Substitutions in a minibinder against Arabidopsis defensin-like protein 41

The target is defensin-like protein 41, a small, cysteine-rich protein from Arabidopsis. The binding site spans a helix, the edge of the neighbouring sheet and nearby loops.

Target sequence: MTQGKRKHPCDLKNPSKRAPPATCNKPNGAILCGDFCLHEGYNIGKCVMRRTGKACICSQCEGW

Starting binder, 93 residues: HLVLMQLGFDHEMSRKLARRLERILNREVRRHVGRDVSARVSREKDGTFVVTVRRKKPDISRREKRRLQRRSMRVLRKGYKTIQRLAAESANQ

Predicted complex (target, then binder):
Amino acid sequence: MTQGKRKHPCDLKNPSKRAPPATCNKPNGAILCGDFCLHEGYNIGKCVMRRTGKACICSQCEGW
Amino acid sequence: HLVLMQLGFDHEMSRKLARRLERILNREVRRHVGRDVSARVSREKDGTFVVTVRRKKPDISRREKRRLQRRSMRVLRKGYKTIQRLAAESANQ
């Protein structure tokens, strides 16, 4: 088993499980996304452009 | 340091206006979240911006971290109109 197979916790980026699909399309979408991600136990939320529209992506970054 | 939160906005923000927003948010987070907490506004390659709120010293409990995260979110929610205004101003430049 090699260390190269594991990603740092900050490399883990997951779609919010709670944010509705249109969250990032709202005027305050970044703030709403951040709030959903914090309640899901992440430190970071970011609206990212995807094929199907803007997605709310959560991350643990910065806190090893 | 300890990152309390980082939010990515998909609005443009000029360097001048990002600095202004940074100063405003720094004042608010120090006042309402903690004296050792700061905010940074950084621009991405595509001209959009990211707001990062962090604490200088990372040595706090998980419960205290959650408390500071909630206060940080409150600051950003209260500052939403200012964020929107500066982003709109940047888009018109």

The starting binder lays its first strand alongside target Ile44 and Gly45, while its second helix faces target Ile31, Gly34, Asp35 and Leu38. All structures and binding effects here are model predictions, and experiments might show something different.

1. Predicted affinity for the G8I variant goes up relative to the start. Binder Gly8, in the first strand, only grazes the target, whereas isoleucine packs against target Lys46 and Trp64. A branched hydrophobic side chain probably helps by covering this surface and favoring the strand conformation. G8I is carried forward.

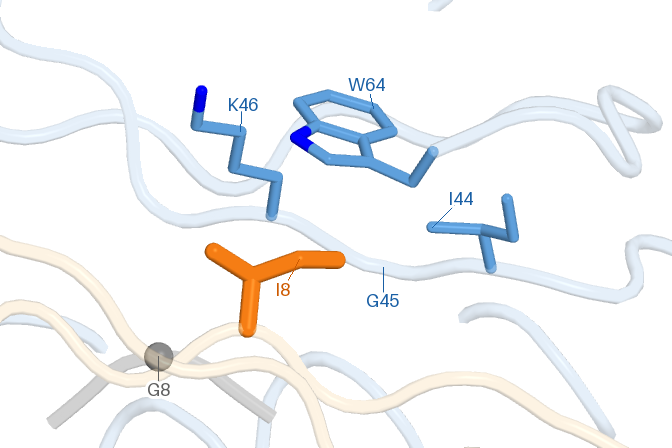
G8I near target Ile44, Gly45, Lys46 and Trp64, with the old side chain gray, the new one orange and target residues blue. Each close-up shows one of several predicted models, with close polar atoms joined by dashes; the description keeps to bonds found in a majority of the models.

2. There is reason to expect that L7I with Y80E makes binding stronger. In the binder's first strand, position 7 shifts from target Ile31 to Ala30 and Gly34. In its second helix, Glu80 keeps contact with target Asn28, including a hydrogen bond, but gives up tyrosine's contacts with Pro27 and Ile31. Neither substitution can be credited alone, and both are kept.

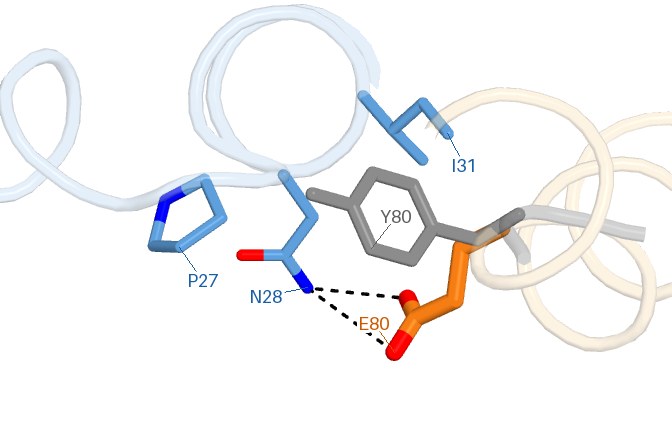
Y80E with target Pro27, Asn28 and Ile31.

3. The short version for I8R with Q69E: likely much worse binding. In the running best, binder Ile8 rests on target Lys46, and binder Gln69, in the second helix, on target Leu38. The variant has no reliable bound arrangement, so it is only an inference that charge suits one or both spots poorly. The running best stands.

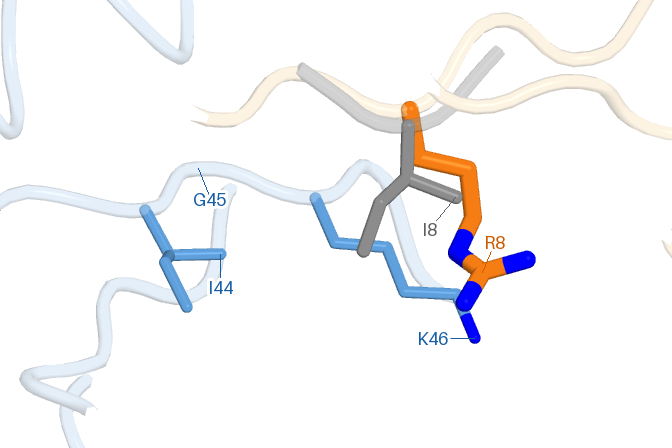
I8R overlaid on the earlier design's pose, with target Ile44, Gly45 and Lys46.

4. With M73R in place, predicted binding is far weaker than for the running best. Binder Met73, in the second helix, covers target Gly34, Asp35 and Leu38. Arginine adds a salt bridge to Asp35 but leaves Gly34, and binder Gln6 loses its backbone hydrogen bond to target Gly45. Methionine's close nonpolar fit seems to matter more than charge pairing, and it stays.

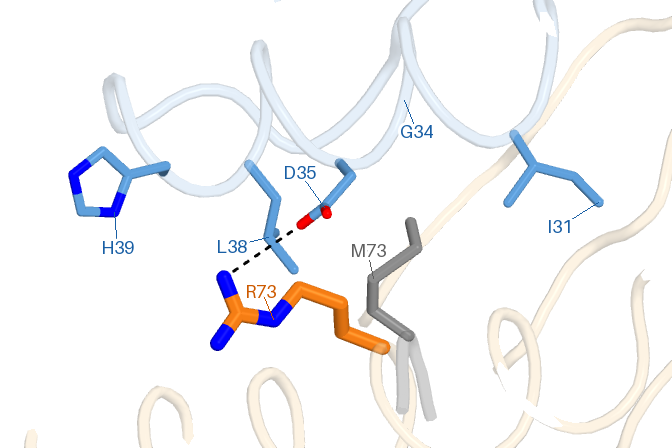
M73R with target Gly34, Asp35 and Leu38.

5. I7Q with I8V appears to impair modelled binding severely. Binder Val8 still meets target Lys46, but binder Gln7 only brushes target Ala30 and Gly34, where isoleucine sits snugly. The backbone bond from binder Gln6 to target Gly45 also goes. A polar amide may suit this nonpolar patch badly, though the shorter valine could contribute. Neither is kept.

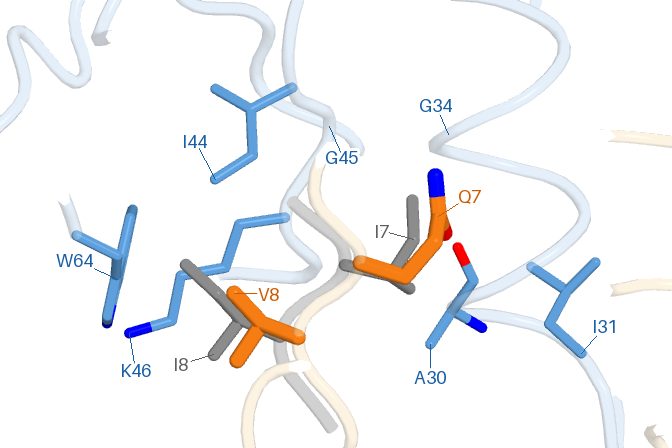
I7Q and I8V with target Ala30, Gly34, Gly45 and Lys46.

6. The Q69Y variant, set against the running best, is predicted to be a far weaker binder. Binder Gln69 lies against target Leu38, and with tyrosine the binder cannot be placed with confidence. The ring may not fit, but there are no new contacts to confirm that. Gln69 stays.

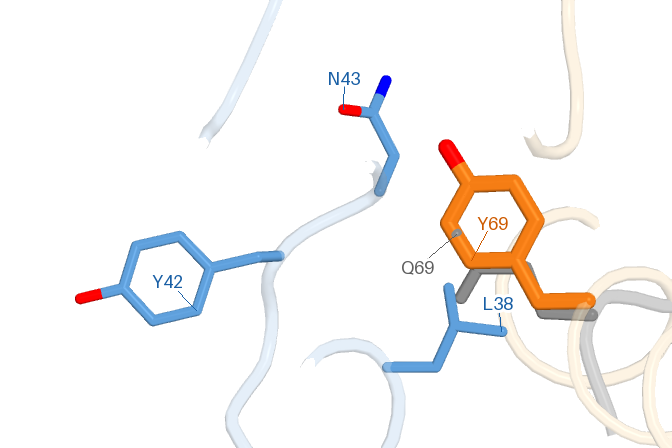
Q69Y with target Leu38, Tyr42 and Asn43.

7. Predicted affinity for the variant with V3L and Q6K goes up. In the first strand, binder Leu3 trades valine's contact with target Trp64 for Asn43, Ile44 and Glu62. Binder Lys6 preserves the backbone bonds to target Asn43 and Gly45 and the packing against Ile44. New polar links join binder Ile8, Arg54 and Lys65 to target Gly45, Glu62 and Asn43, respectively, suggesting a better-seated strand. Both substitutions are carried forward.

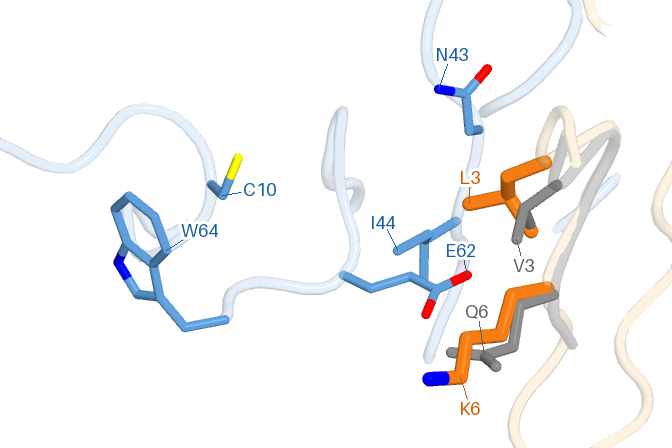
Q6K and V3L with target Asn43, Ile44, Glu62 and Trp64.

8. There is reason to expect that F9M with L76K makes binding much weaker. Binder Phe9, in a loop, and Leu76, in the second helix, both touch target Ile31, and the ring also reaches target Ala30. No dependable complex emerges for the variant. Lost hydrophobic cover is a plausible cause, but the two effects cannot be separated. Both are dropped.

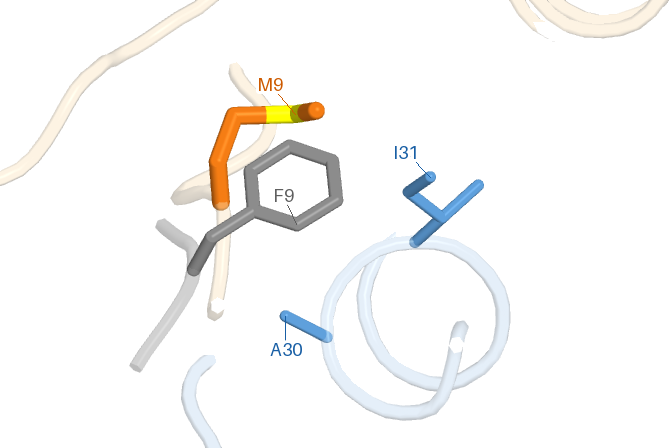
F9M with target Ala30 and Ile31.

9. The short version for R77F with G79N: likely no change in binding. In the second helix, binder Phe77 loses arginine's salt bridge to target Asp35 but spreads across Ile31, Leu32 and Asp35, which may compensate. Binder position 79 makes no lasting contact in either form. The running best is unchanged.

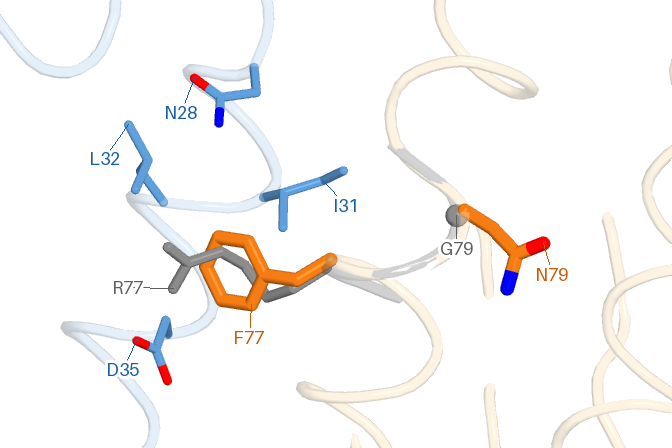
R77F and G79N with target Ile31, Leu32 and Asp35.

10. With D10E and V50A in place, computed binding is stronger than for the running best. Binder Glu10, in a loop, retains the salt bridge to target Lys54 and adds packing against Cys47 and Lys54. Binder Asp46 also gains a salt bridge to target Lys46. Glutamate's extra reach is a plausible explanation, although V50A, in the third strand and without steady target contact, could act indirectly. Both are kept.

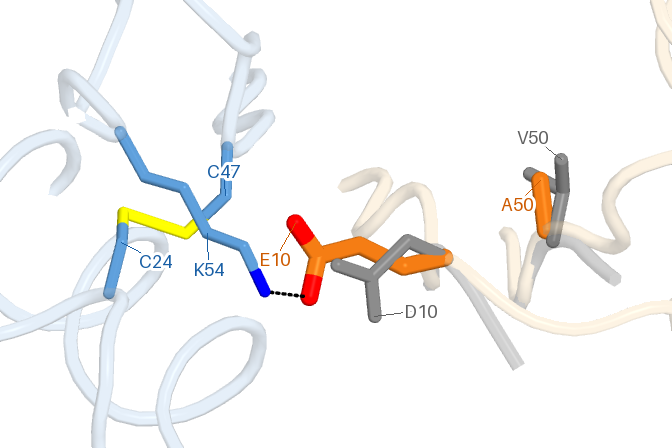
D10E and V50A with target Cys24, Cys47 and Lys54.

11. I7K with E80L appears to impair predicted binding greatly. Lysine puts a charge where binder Ile7 meets target Ala30 and Gly34, and leucine cannot supply binder Glu80's side-chain hydrogen bonding near target Asn28. Either could be responsible, as the variant yields no trustworthy pose to inspect. Neither is retained.

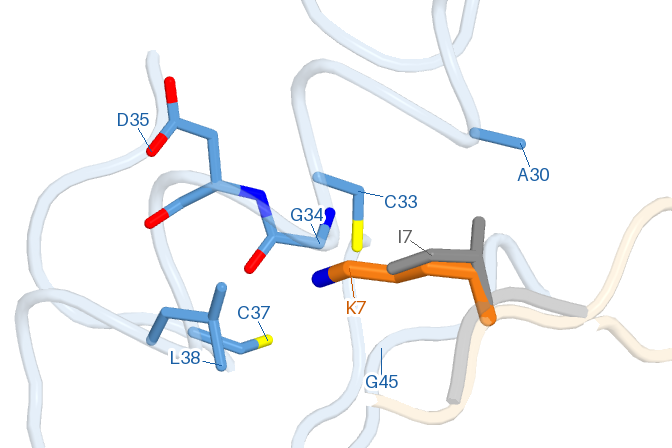
I7K overlaid on the earlier design's pose, with target Ala30, Gly34 and Leu38.

12. The F9I variant, set against the running best, is expected to be a weaker binder. Binder Phe9 spans target Ala30 and Ile31, while isoleucine reaches only Ala30. Binder Glu10 also slips off target Cys47. The broad ring probably covers this part of the helix better, and Phe9 stays.

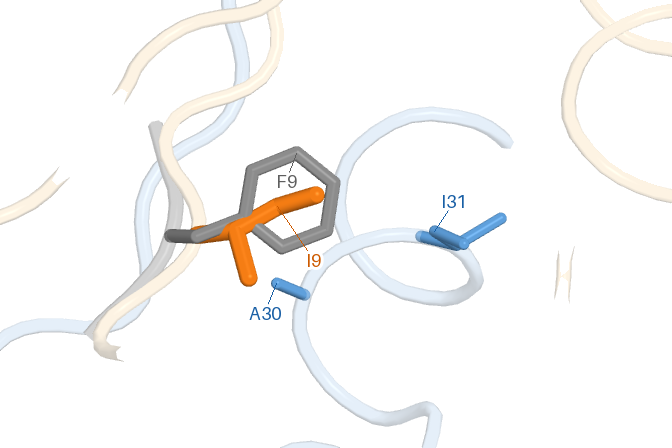
F9I with target Ala30 and Ile31.

13. Predicted affinity for the variant with K6F and K45E goes down sharply. Binder Phe6 contacts target Ile44 and Trp64 but lacks lysine's backbone bonds to Asn43 and Gly45 and its salt bridge to Glu62. Binder Ile8 loses its backbone bond too, which points to disrupted strand pairing. Binder loop position 45 has no steady target contact either way, though its charge reversal may matter. The running best stands.

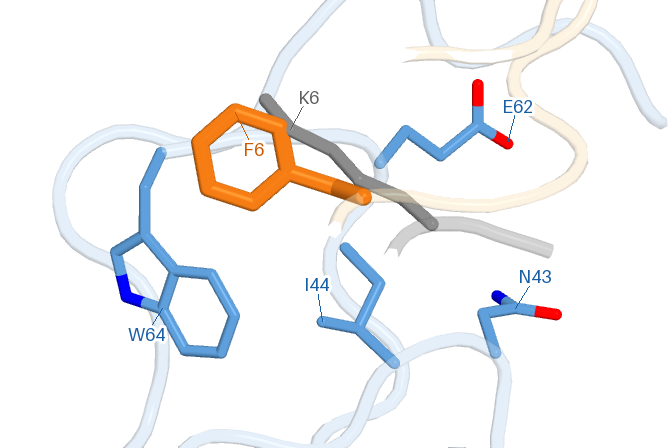
K6F with target Asn43, Ile44, Glu62 and Trp64.

14. There is reason to expect that D46E with M73N makes binding weaker. Binder Glu46, in a loop, forfeits aspartate's salt bridge to target Lys46. Binder Asn73 hydrogen-bonds to target Asp35 but, like arginine in trial 4, leaves Gly34. Either loss could account for the decline, and both substitutions are dropped.

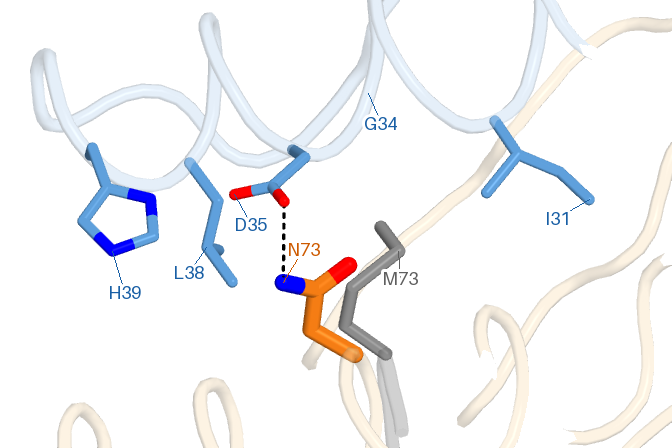
M73N with target Gly34, Asp35 and Leu38.

15. The short version for L3M with K6L: likely worse binding. Binder Met3 hardly reaches the target, where leucine lies against Asn43 and Ile44. Binder Leu6 keeps the backbone pairing, but target Glu62 loses its salt bridges to binder positions 6 and 54. The surviving pairing may explain why the drop is smaller than in trial 13. Neither is kept.

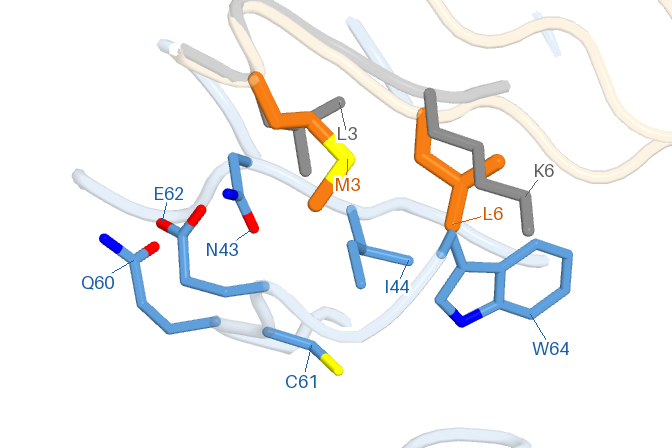
K6L and L3M with target Asn43, Ile44, Glu62 and Trp64.

16. With K65I and Q84R in place, modelled binding is about the same as for the running best. In the second helix, binder Ile65 loses lysine's hydrogen bond to target Asn43, while binder Arg84 settles against target Pro27. Both salt bridges to target Glu62 disappear, but binder Leu3 gains contacts with target Asn43 and Cys61. Gains and losses seem to cancel, and the running best is unchanged.

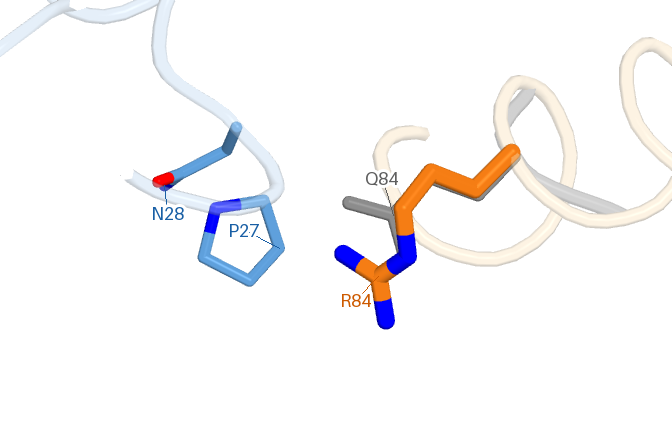
Q84R with target Pro27 and Asn28.

17. L4K with M73G appears to impair computed binding severely. Binder Leu4, in the first strand, only skims target Leu38 and Asn43, whereas glycine removes the whole side chain that binder Met73 lays on the target helix. Glycine may also loosen the binder's own helix, but without a reliable pose the cause is uncertain. Both are dropped.

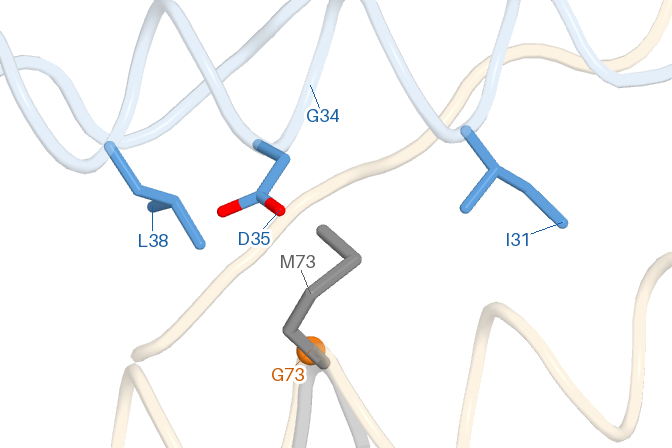
M73G overlaid on the earlier design's pose, with target Ile31, Gly34, Asp35 and Leu38.

18. The variant with L3R and Q69H, set against the running best, is predicted to be a far weaker binder. Binder Arg3 gains hydrogen bonds to target Asn43 and Gln60 and a salt bridge to Glu62, while binder Arg54 loses its own. Binder His69 gives up glutamine's hydrogen bond to target Asn43 and scarcely meets Leu38. The new polar contacts apparently fail to offset these losses, and neither substitution is kept.

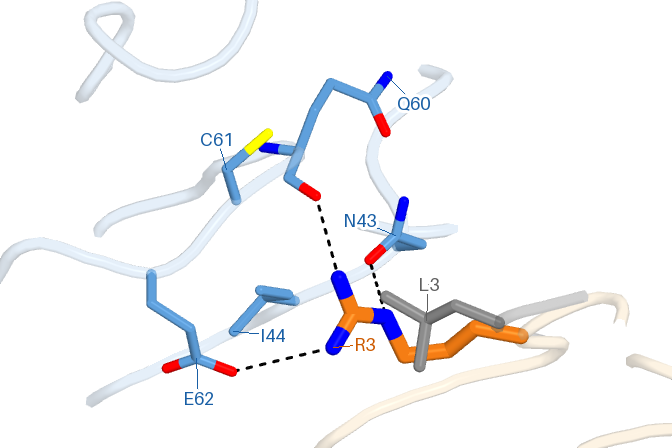
L3R with target Asn43, Ile44, Gln60 and Glu62.

The best design overall is the trial 10 variant, which carries V3L, Q6K, L7I, G8I, D10E, V50A and Y80E. It is predicted to bind far better than the start, with a confidently modelled interface.

Final sequence: HLLLMKIIFEHEMSRKLARRLERILNREVRRHVGRDVSARVSREKDGTFAVTVRRKKPDISRREKRRLQRRSMRVLRKGEKTIQRLAAESANQ

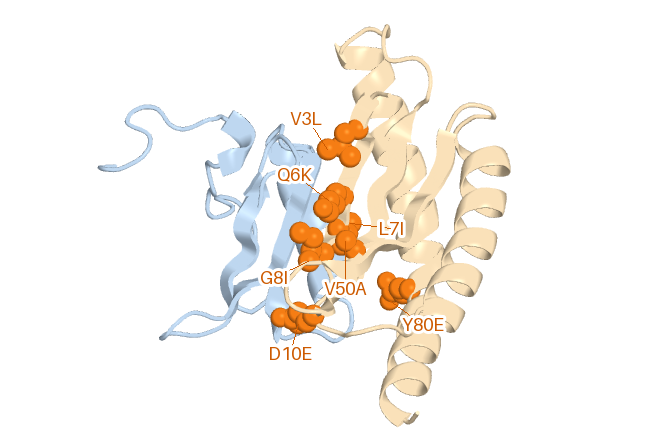
The whole final complex, with the target pale blue, the binder pale orange and side chains that differ from the start as orange spheres.

The predictions favor a binder strand that pairs with the backbone of target Asn43 and Gly45 through binder positions 6 and 8, with branched hydrophobic side chains at 3, 7 and 8. Against the target helix, they favor an aromatic ring at binder position 9, glutamine at 69 and methionine at 73. Single substitutions support binder Ile8, Phe9, Gln69 and Met73, while the other preferences rest on paired changes. Around this core, acidic binder residues at 10 and 46 meet target Lys54 and Lys46, basic ones at 6 and 54 meet target Glu62, and binder Glu80 hydrogen-bonds to target Asn28. Binder positions 65, 77, 79 and 84 look more tolerant.

The predictions disfavor polar or charged side chains at binder positions 7 and 73, replacing binder Phe9 or Gln69, and changes that break the strand pairing. An added salt bridge does not appear to make up for lost packing in the core.